# Mutating a minibinder against a TY-Chap N-terminal domain-containing protein

The target is a TY-Chap N-terminal domain-containing protein from an Actinomycetes bacterium.

Target sequence: MESTIFEYLASRKGKQFTIESLSNVYTGIYFQGYSEPGGYITVEAASNISVKPPLDADNRKGLIKIGWEPPSDGLPNFIKFLDLKESENAEIAKLFVETLQDGYKLEIGTFKVEV

Starting binder: MVRVEYEDGLLTVTIKEGGKTVTKTFNPRNIKAAKIKLPESDGFVYVIRDPRRDRFYVSIVRPNGRARYIVAFGPDDVVDVEAPIN

The predicted pose of the binder on its target:
Amino acid sequence: MESTIFEYLASRKGKQFTIESLSNVYTGIYFQGYSEPGGYITVEAASNISVKPPLDADNRKGLIKIGWEPPSDGLPNFIKFLDLKESENAEIAKLFVETLQDGYKLEIGTFKVEV
Amino acid sequence: MVRVEYEDGLLTVTIKEGGKTVTKTFNPRNIKAAKIKLPESDGFVYVIRDPRRDRFYVSIVRPNGRARYIVAFGPDDVVDVEAPIN
Repeated sequence: MESTIFEYLASRKGKQFTIESLSNVYTGIYFQGYSEPGGYITVEAASNISVKPPLDADNRKGLIKIGWEPPSDGLPNFIKFLDLKESENAEIAKLFVETLQDGYKLEIGTFKVEV
Repeated sequence: MVRVEYEDGLLTVTIKEGGKTVTKTFNPRNIKAAKIKLPESDGFVYVIRDPRRDRFYVSIVRPNGRARYIVAFGPDDVVDVEAPIN
């Protein structure tokens, strides 16, 4: 799973990317990111705008504990501003897997990633 | 269609959907985030400021709840870009 995300990030073209997660618990889980020159990247994790059934307080706490800024007025998704170069795709892949497991609380073997 | 224009501290977002046009102009340094509703569907364009790096990000949330980045820029950049809503 982490390697699948890494391989996608390593092979992608352009500055923007999207990664979907398919699970037997939720629909609408996705990540997106935007890479900029100088090693800056912004990443987002899906919120209750798209996720069904809605995430609960334990999900929100887990996402915040990982370091995601929660949704607010004018900010529809969880967001992180990262100082990672595009060549640091392994760290982004690790973040997304950690987010699926510790944020969205998905059990190993119950979810897939799709690009 | 979403057009994003930025020059000399003023960001203009123009949204055309279903024959309707919405235009908003503002100084993005005065906000942490802003939201501009799409004129026809249930999405919006949002603008986020990262104050640590003085960077601005413009994205669209489509009717299916998915977000997509349009452009990112700094305060001294000149921007004129267009993107589809979908």

Every structure and outcome here is a computed prediction, and none comes from an assay.

## Step 1: F44L and G65Y

For the F44L/G65Y variant, binding to the target probably deteriorates. In the starting design, binder F44 on strand 5 rests against target P76, while G65 on strand 7 grazes target Y30, I49 and S50. The variant cannot be placed reliably on the target. Leucine may cover the proline less well, or tyrosine may crowd its neighbours, but this step cannot separate the two. The starting design remains the incumbent, the best design so far.

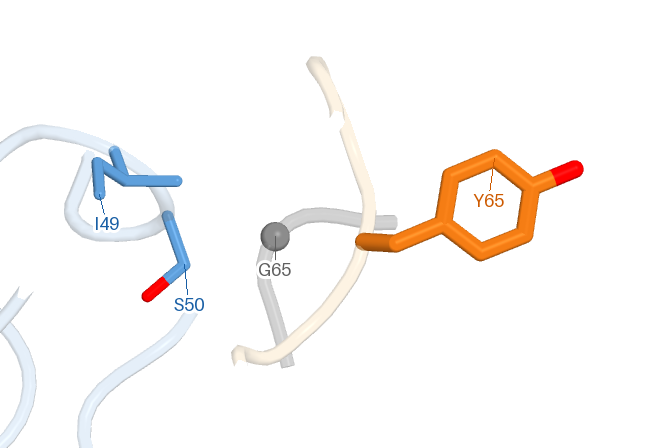
G65Y near target I49 and S50, with the old side chain in gray, the new one in orange and target residues in blue. Dashes in these pictures mark polar contacts in a single prediction; some don't hold up in repeat predictions, and the text doesn't count them.

## Step 2: R53K

Judged against the incumbent, the R53K variant's predicted hold is neither firmer nor looser. This binder loop residue leans on target Y40 as either arginine or lysine. Both offer a long, positively charged side chain, so the swap appears to preserve what the contact needs. The incumbent stays.

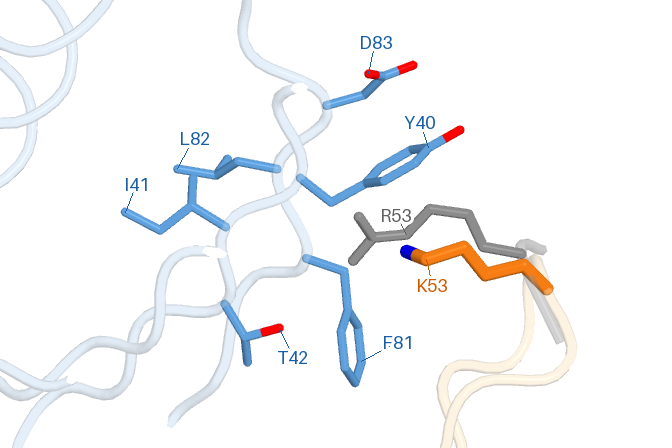
R53K with target Y40, F81, D83 and their neighbours.

## Step 3: A72S

The binder bearing A72S is predicted to stick better than the incumbent. On binder strand 7, alanine sits against target Y34 and E36, and serine instead makes a hydrogen bond to E36. A small hydroxyl is a natural partner for a carboxylate, which probably explains the gain. Elsewhere, binder P51 replaces Y57 in contact with target F81. A72S is carried forward.

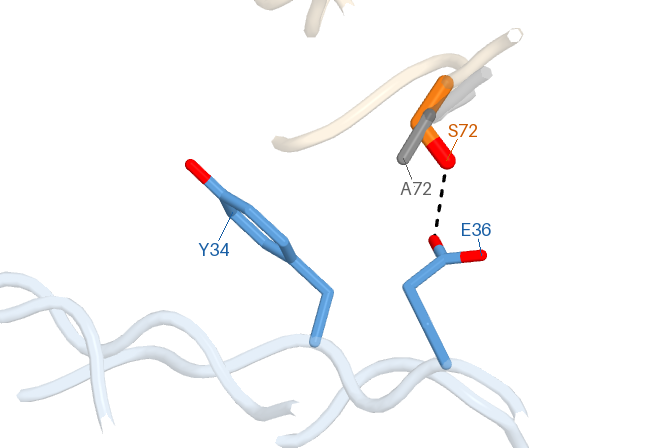
A72S beside target Y34 and E36.

## Step 4: R53V, R55E and R68Y

For the R53V/R55E/R68Y variant, binding probably deteriorates sharply, and no dependable complex emerges. In the incumbent, binder R53 touches target E36 and Y40, R55 on strand 6 forms a salt bridge with E36, and R68 on strand 7 brushes target Q16 and Q32. Reversing the charge at 55 could repel E36, although three arginines disappear together and any of them may matter. The variant is discarded.

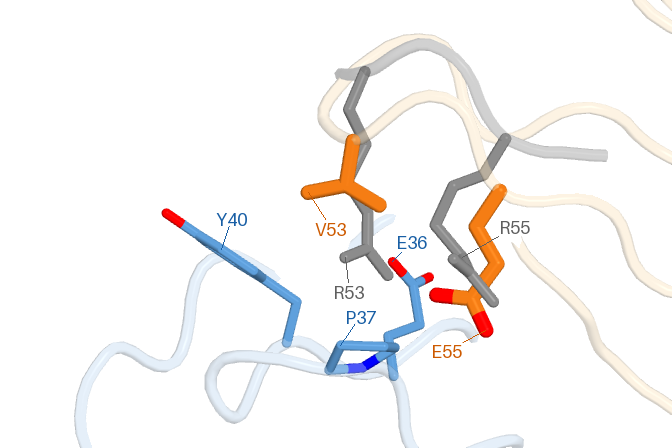
R53V and R55E near target E36, P37 and Y40.

## Step 5: A67P

Judged against the incumbent, the A67P variant's predicted hold is far looser. Binder A67, on strand 7, makes a hydrogen bond with target Y30 that involves the backbone. With proline, the binding arrangement becomes uncertain. Proline lacks an amide hydrogen and fits poorly within a strand, so it probably disrupts the local backbone geometry and bonding. Alanine stays.

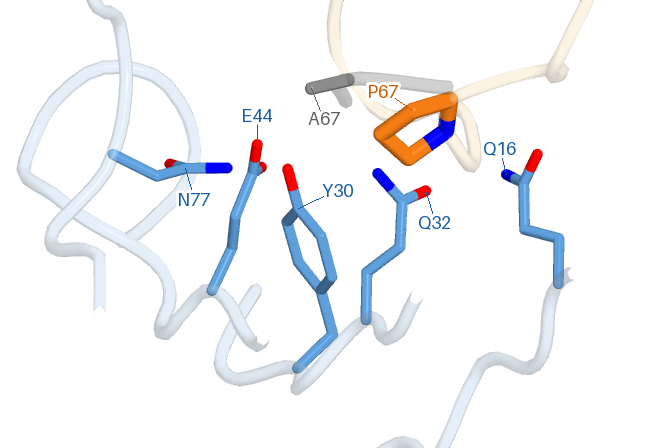
A67P among target Q16, Y30, Q32, E44 and N77.

## Step 6: R53K and R68M

The binder bearing R53K and R68M is predicted to stick much worse than the incumbent, and its position on the target is unresolved. Binder R53 previously meets target E36 and Y40, while R68 only skims Q16 and Q32. Since R53K is tolerated in step 2, suspicion falls on R68M. However, that test predates A72S, and the faint contacts of R68 do not explain so large a loss. Neither mutation is kept.

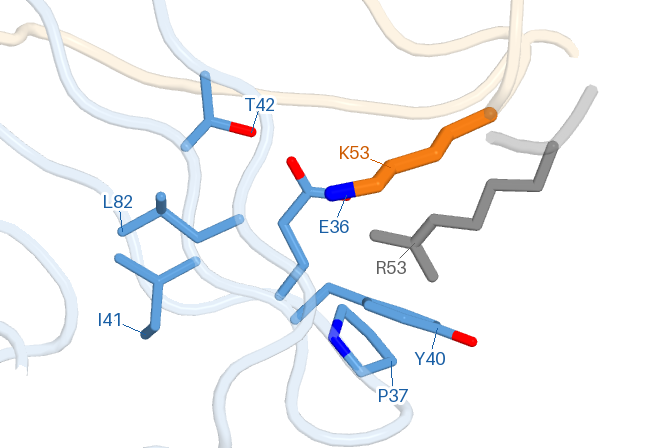
R53K near target E36, Y40 and surrounding residues.

## Step 7: G65W

For the G65W variant, binding probably deteriorates severely. Binder G65 makes only glancing contact with target Y30, I49 and S50, yet replacing it leaves no credible docked structure. Glycine takes up minimal room and adopts backbone angles that other residues resist, and tryptophan may violate either requirement. A residue with little contact is not necessarily free to change. Glycine stays.

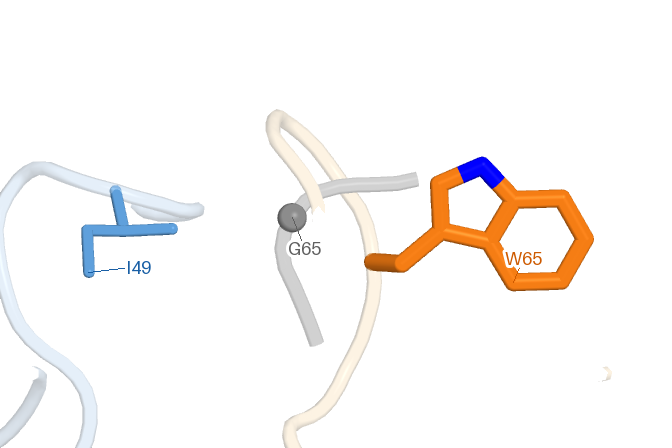
G65W next to target I49.

## Step 8: R52Q, R53H and Y69F

Judged against the incumbent, the R52Q/R53H/Y69F variant's predicted hold is about the same. Binder loop residue R52 touches target Y40 and F81 and hydrogen-bonds to T42 and the backbone of I41 and L82. Glutamine keeps none of this consistently, and binder P51 also leaves F81. H53 retains target Y40 but loses E36. On strand 7, F69 still lies against target Q16 and Y34, without the backbone hydrogen bond to Q16.

The lost bonds seem to be worth little, unless the mutations offset one another. The incumbent is unchanged.

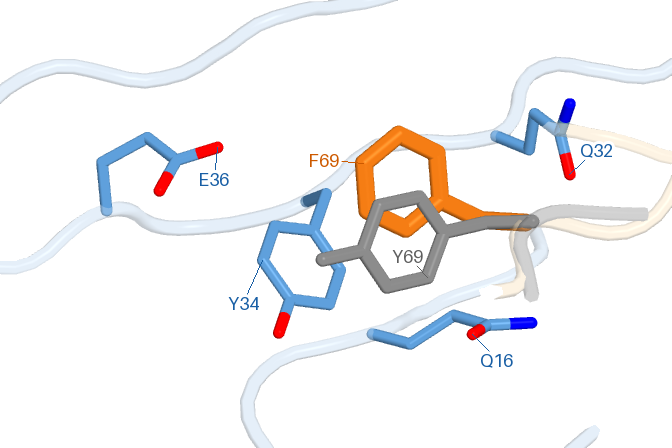
Y69F with target Q16, Q32, Y34 and E36.

## Step 9: F44L, G65L and R68K

The binder bearing F44L, G65L and R68K is predicted to stick far worse than the incumbent. No trustworthy complex remains to show what becomes of binder F44's contact with target P76, or of the light contacts of G65 and R68. Given step 7, a bulky side chain at 65 is a plausible cause, but the other two mutations are not cleared. All three are dropped.

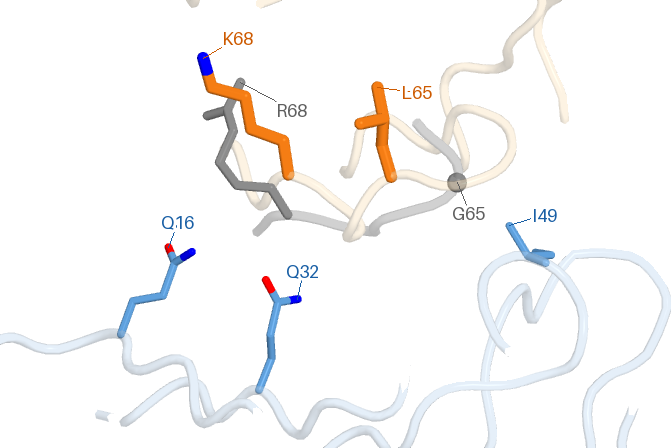
G65L and R68K near target Q16, Q32 and I49.

## Step 10: A33G, F44Y and Y46I

For the A33G/F44Y/Y46I variant, binding probably deteriorates greatly, with no reliable placement on the target. All three binder positions face one target loop. A33 on strand 4 touches G74, while F44 and Y46 on strand 5 flank P76, and Y46 also hydrogen-bonds to target E44. Removing a methyl group, adding a hydroxyl and replacing a ring with a branched chain could each spoil this fit. The incumbent stands.

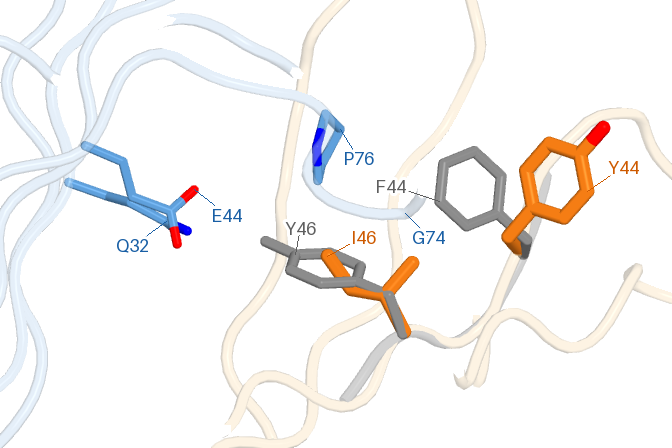
Y46I and F44Y laid onto the earlier design's pose, with target Q32, E44, G74 and P76.

## Step 11: S59K

Judged against the incumbent, the S59K variant's predicted hold is firmer. Serine on binder strand 6 scarcely reaches target Y34, whereas lysine forms a salt bridge with target E44. Its length and positive charge probably account for the gain.

The binder also shifts. Its Y46 gives up target E44 and meets G74, Y57 replaces P51 against target F81, N64 gains a backbone hydrogen bond with target Y30, and F44 leaves target P76. S59K is carried forward.

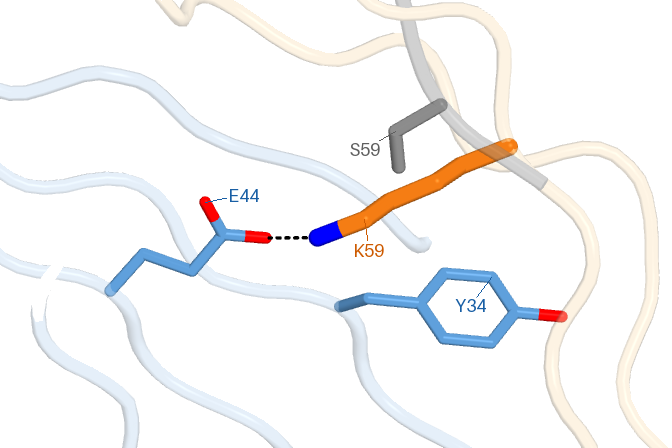
S59K with target Y34 and E44.

## Step 12: S41G and Y46S

The binder bearing S41G and Y46S is predicted to stick better than the incumbent. Binder loop position 41 has no lasting target contact in either form. At 46, serine keeps the hydrogen bond to the backbone of target G74 but sheds the ring's contacts with G74 and P76. Binder F44 returns to P76, and K32 lies closer against target E69. The smaller residue may let its neighbours settle, though a contribution from S41G cannot be excluded. Both are kept.

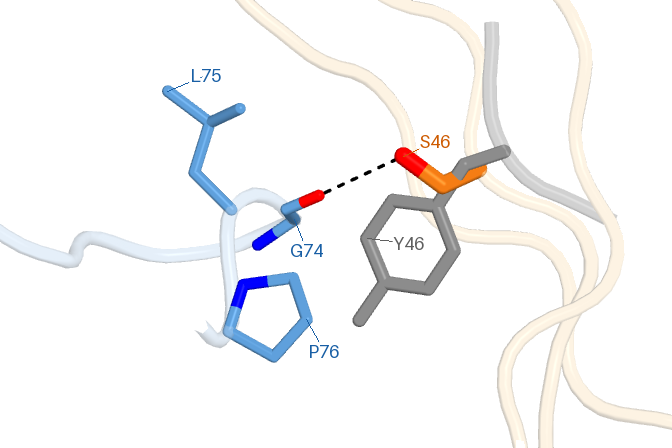
Y46S beside target G74, L75 and P76.

## Step 13: K32E, R55E and G65Q

For the K32E/R55E/G65Q variant, binding probably deteriorates heavily. Binder K32, in a loop, trades its salt bridge with target E69 for a close approach of like charges. E55 loses the bridge to target E36 and touches P37 instead. G65 makes backbone hydrogen bonds with target Y30 and N77 in the incumbent, but Q65 merely brushes S50.

Nearby backbone bonds rearrange, and binder I48 leaves target F81. Charge repulsion and the loss of glycine are both reasonable explanations. The variant is set aside.

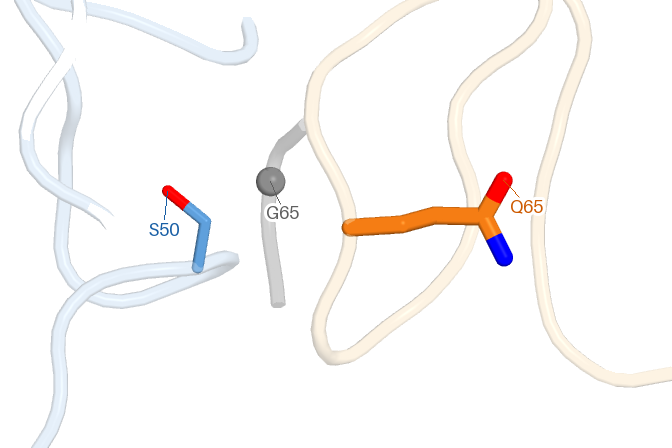
G65Q near target S50, with the old binder laid onto the new pose.

## Step 14: E5K, E7K and V78E

Judged against the incumbent, the E5K/E7K/V78E variant's predicted hold is essentially unchanged. Binder positions 5 and 7 on strand 1 and 78 in a loop have no persistent target contact before or after, and only minor contacts change elsewhere. In contrast to step 13, these charge changes lie away from the interface, which probably explains their indifference. They are not retained.

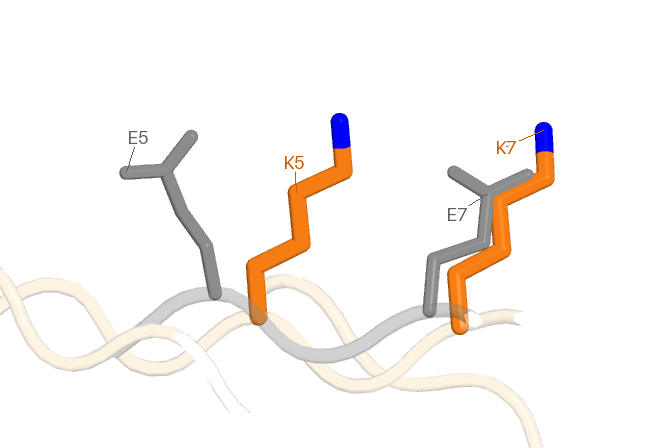
E5K and E7K, with no target residue close enough to be drawn.

## Step 15: R53Y

The binder bearing R53Y is predicted to stick about as well as the incumbent. Tyrosine keeps the contact with target Y40 but loses the hydrogen bond to the backbone of target L82. Binder R55 also loses its salt bridge with target E36. Neither that bridge nor a positive charge at 53 therefore seems indispensable here. Arginine stays.

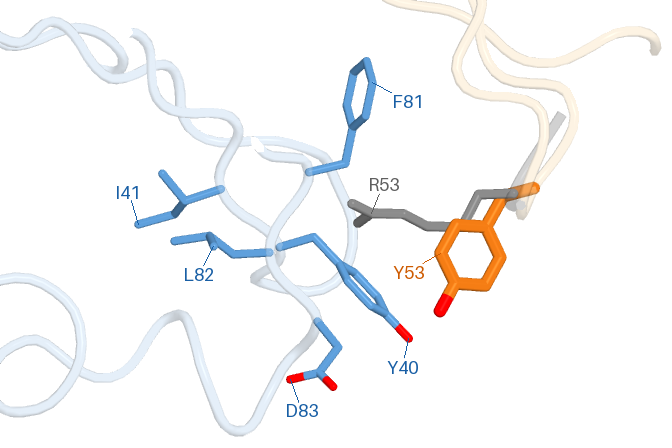
R53Y with target Y40, I41, F81, L82 and D83.

## Step 16: R66D

For the R66D variant, binding probably deteriorates drastically, and the model finds no convincing complex. Binder R66 on strand 7 forms a salt bridge with target E20, lies along target Y30 and shares a backbone hydrogen bond with it. Aspartate likely brings a repelling charge toward E20, and it is also short and poorly suited to strands. The mutation is discarded.

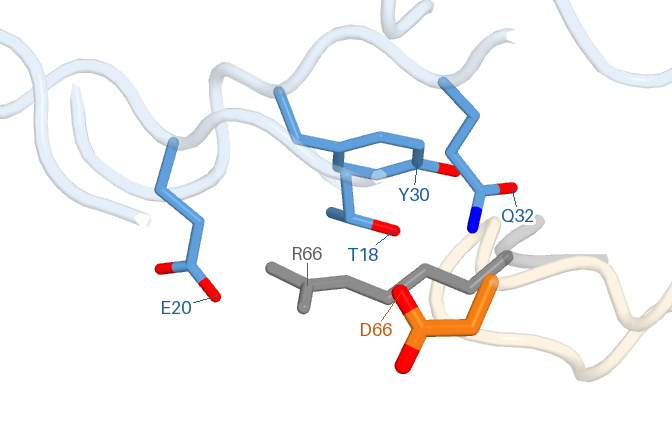
R66D laid onto the earlier design's pose, with target T18, E20, Y30 and Q32.

## Step 17: V81F

Judged against the incumbent, the V81F variant's predicted hold is firmer. Binder position 81 lies on strand 8 and has no regular contact with the target as valine or phenylalanine. The contacts do not explain the gain, though an indirect effect on the binder's fold is possible. V81F is carried forward.

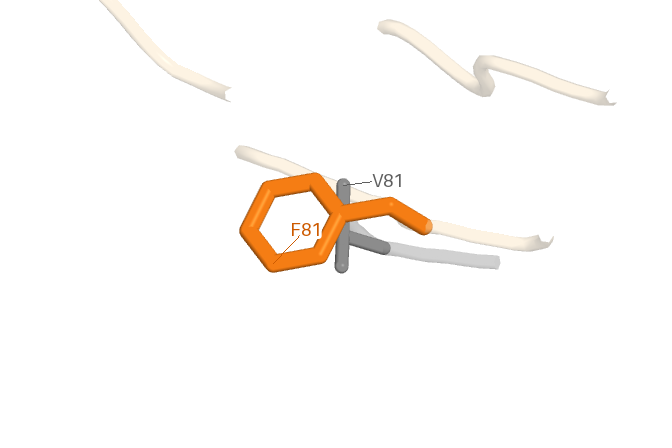
V81F, with no target residue near enough to be drawn.

## Step 18: R49H, D50N and R66Q

The binder bearing R49H, D50N and R66Q is predicted to stick better than the incumbent. On binder strand 5, H49 loses a marginal contact with target F81, while N50 keeps aspartate's contact with that ring. Q66 gives up the salt bridge to target E20, retains both interactions with Y30 and adds contact with Q32. Binder R53 switches its salt bridge from target E36 to D83, and K35 leaves target G74.

No single mutation can take the credit. Still, the E20 bridge appears dispensable, so R66D probably suffers from aspartate's own properties. All three mutations are kept.

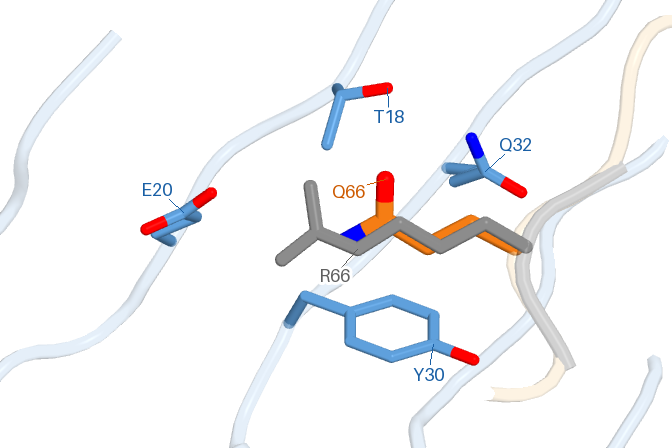
R66Q with target T18, E20, Y30 and Q32.

## The final design

The step 18 variant is the best overall, with a confidently modelled interface and predicted binding far better than at the start. It carries S41G, Y46S, R49H, D50N, S59K, G65's neighbour R66Q, A72S and V81F.

Final binder: MVRVEYEDGLLTVTIKEGGKTVTKTFNPRNIKAAKIKLPEGDGFVSVIHNPRRDRFYVKIVRPNGQARYIVSFGPDDVVDFEAPIN

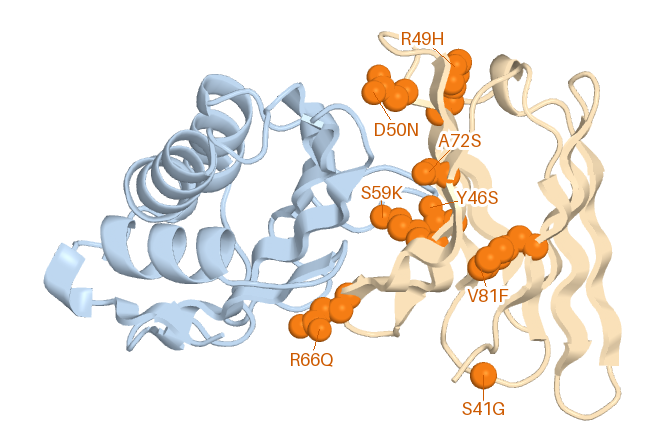
The final complex, with the target in pale blue, the binder in pale orange and side chains that differ from the start as orange spheres.

## What this target wants from a binder

The predictions favor an undisturbed backbone at binder positions 64 to 69, which hydrogen-bonds with target Q16, Y30, Q32 and N77. They favor glycine at 65, no proline at 67, and glutamine or arginine rather than aspartate at 66. Every variant that replaces R68 fares much worse, although none tests it alone.

They also favor complementary partners for the target's glutamates, most clearly lysine at 59 for E44 and serine at 72 for E36. Binder K32 and R55 pair with target E69 and E36, and making them acidic looks risky, though that evidence comes from combined mutations.

In the favored model, binder A33, F44, I48 and V61 supply nonpolar cover for target G74 to P76, I79 and F81, with S46 bonding to the G74 backbone. The rings of binder Y57 and Y69 lie against target Y34. Binder position 53 accepts several sizeable side chains against target Y40, while phenylalanine at binder position 81 is favored for reasons the contacts do not reveal.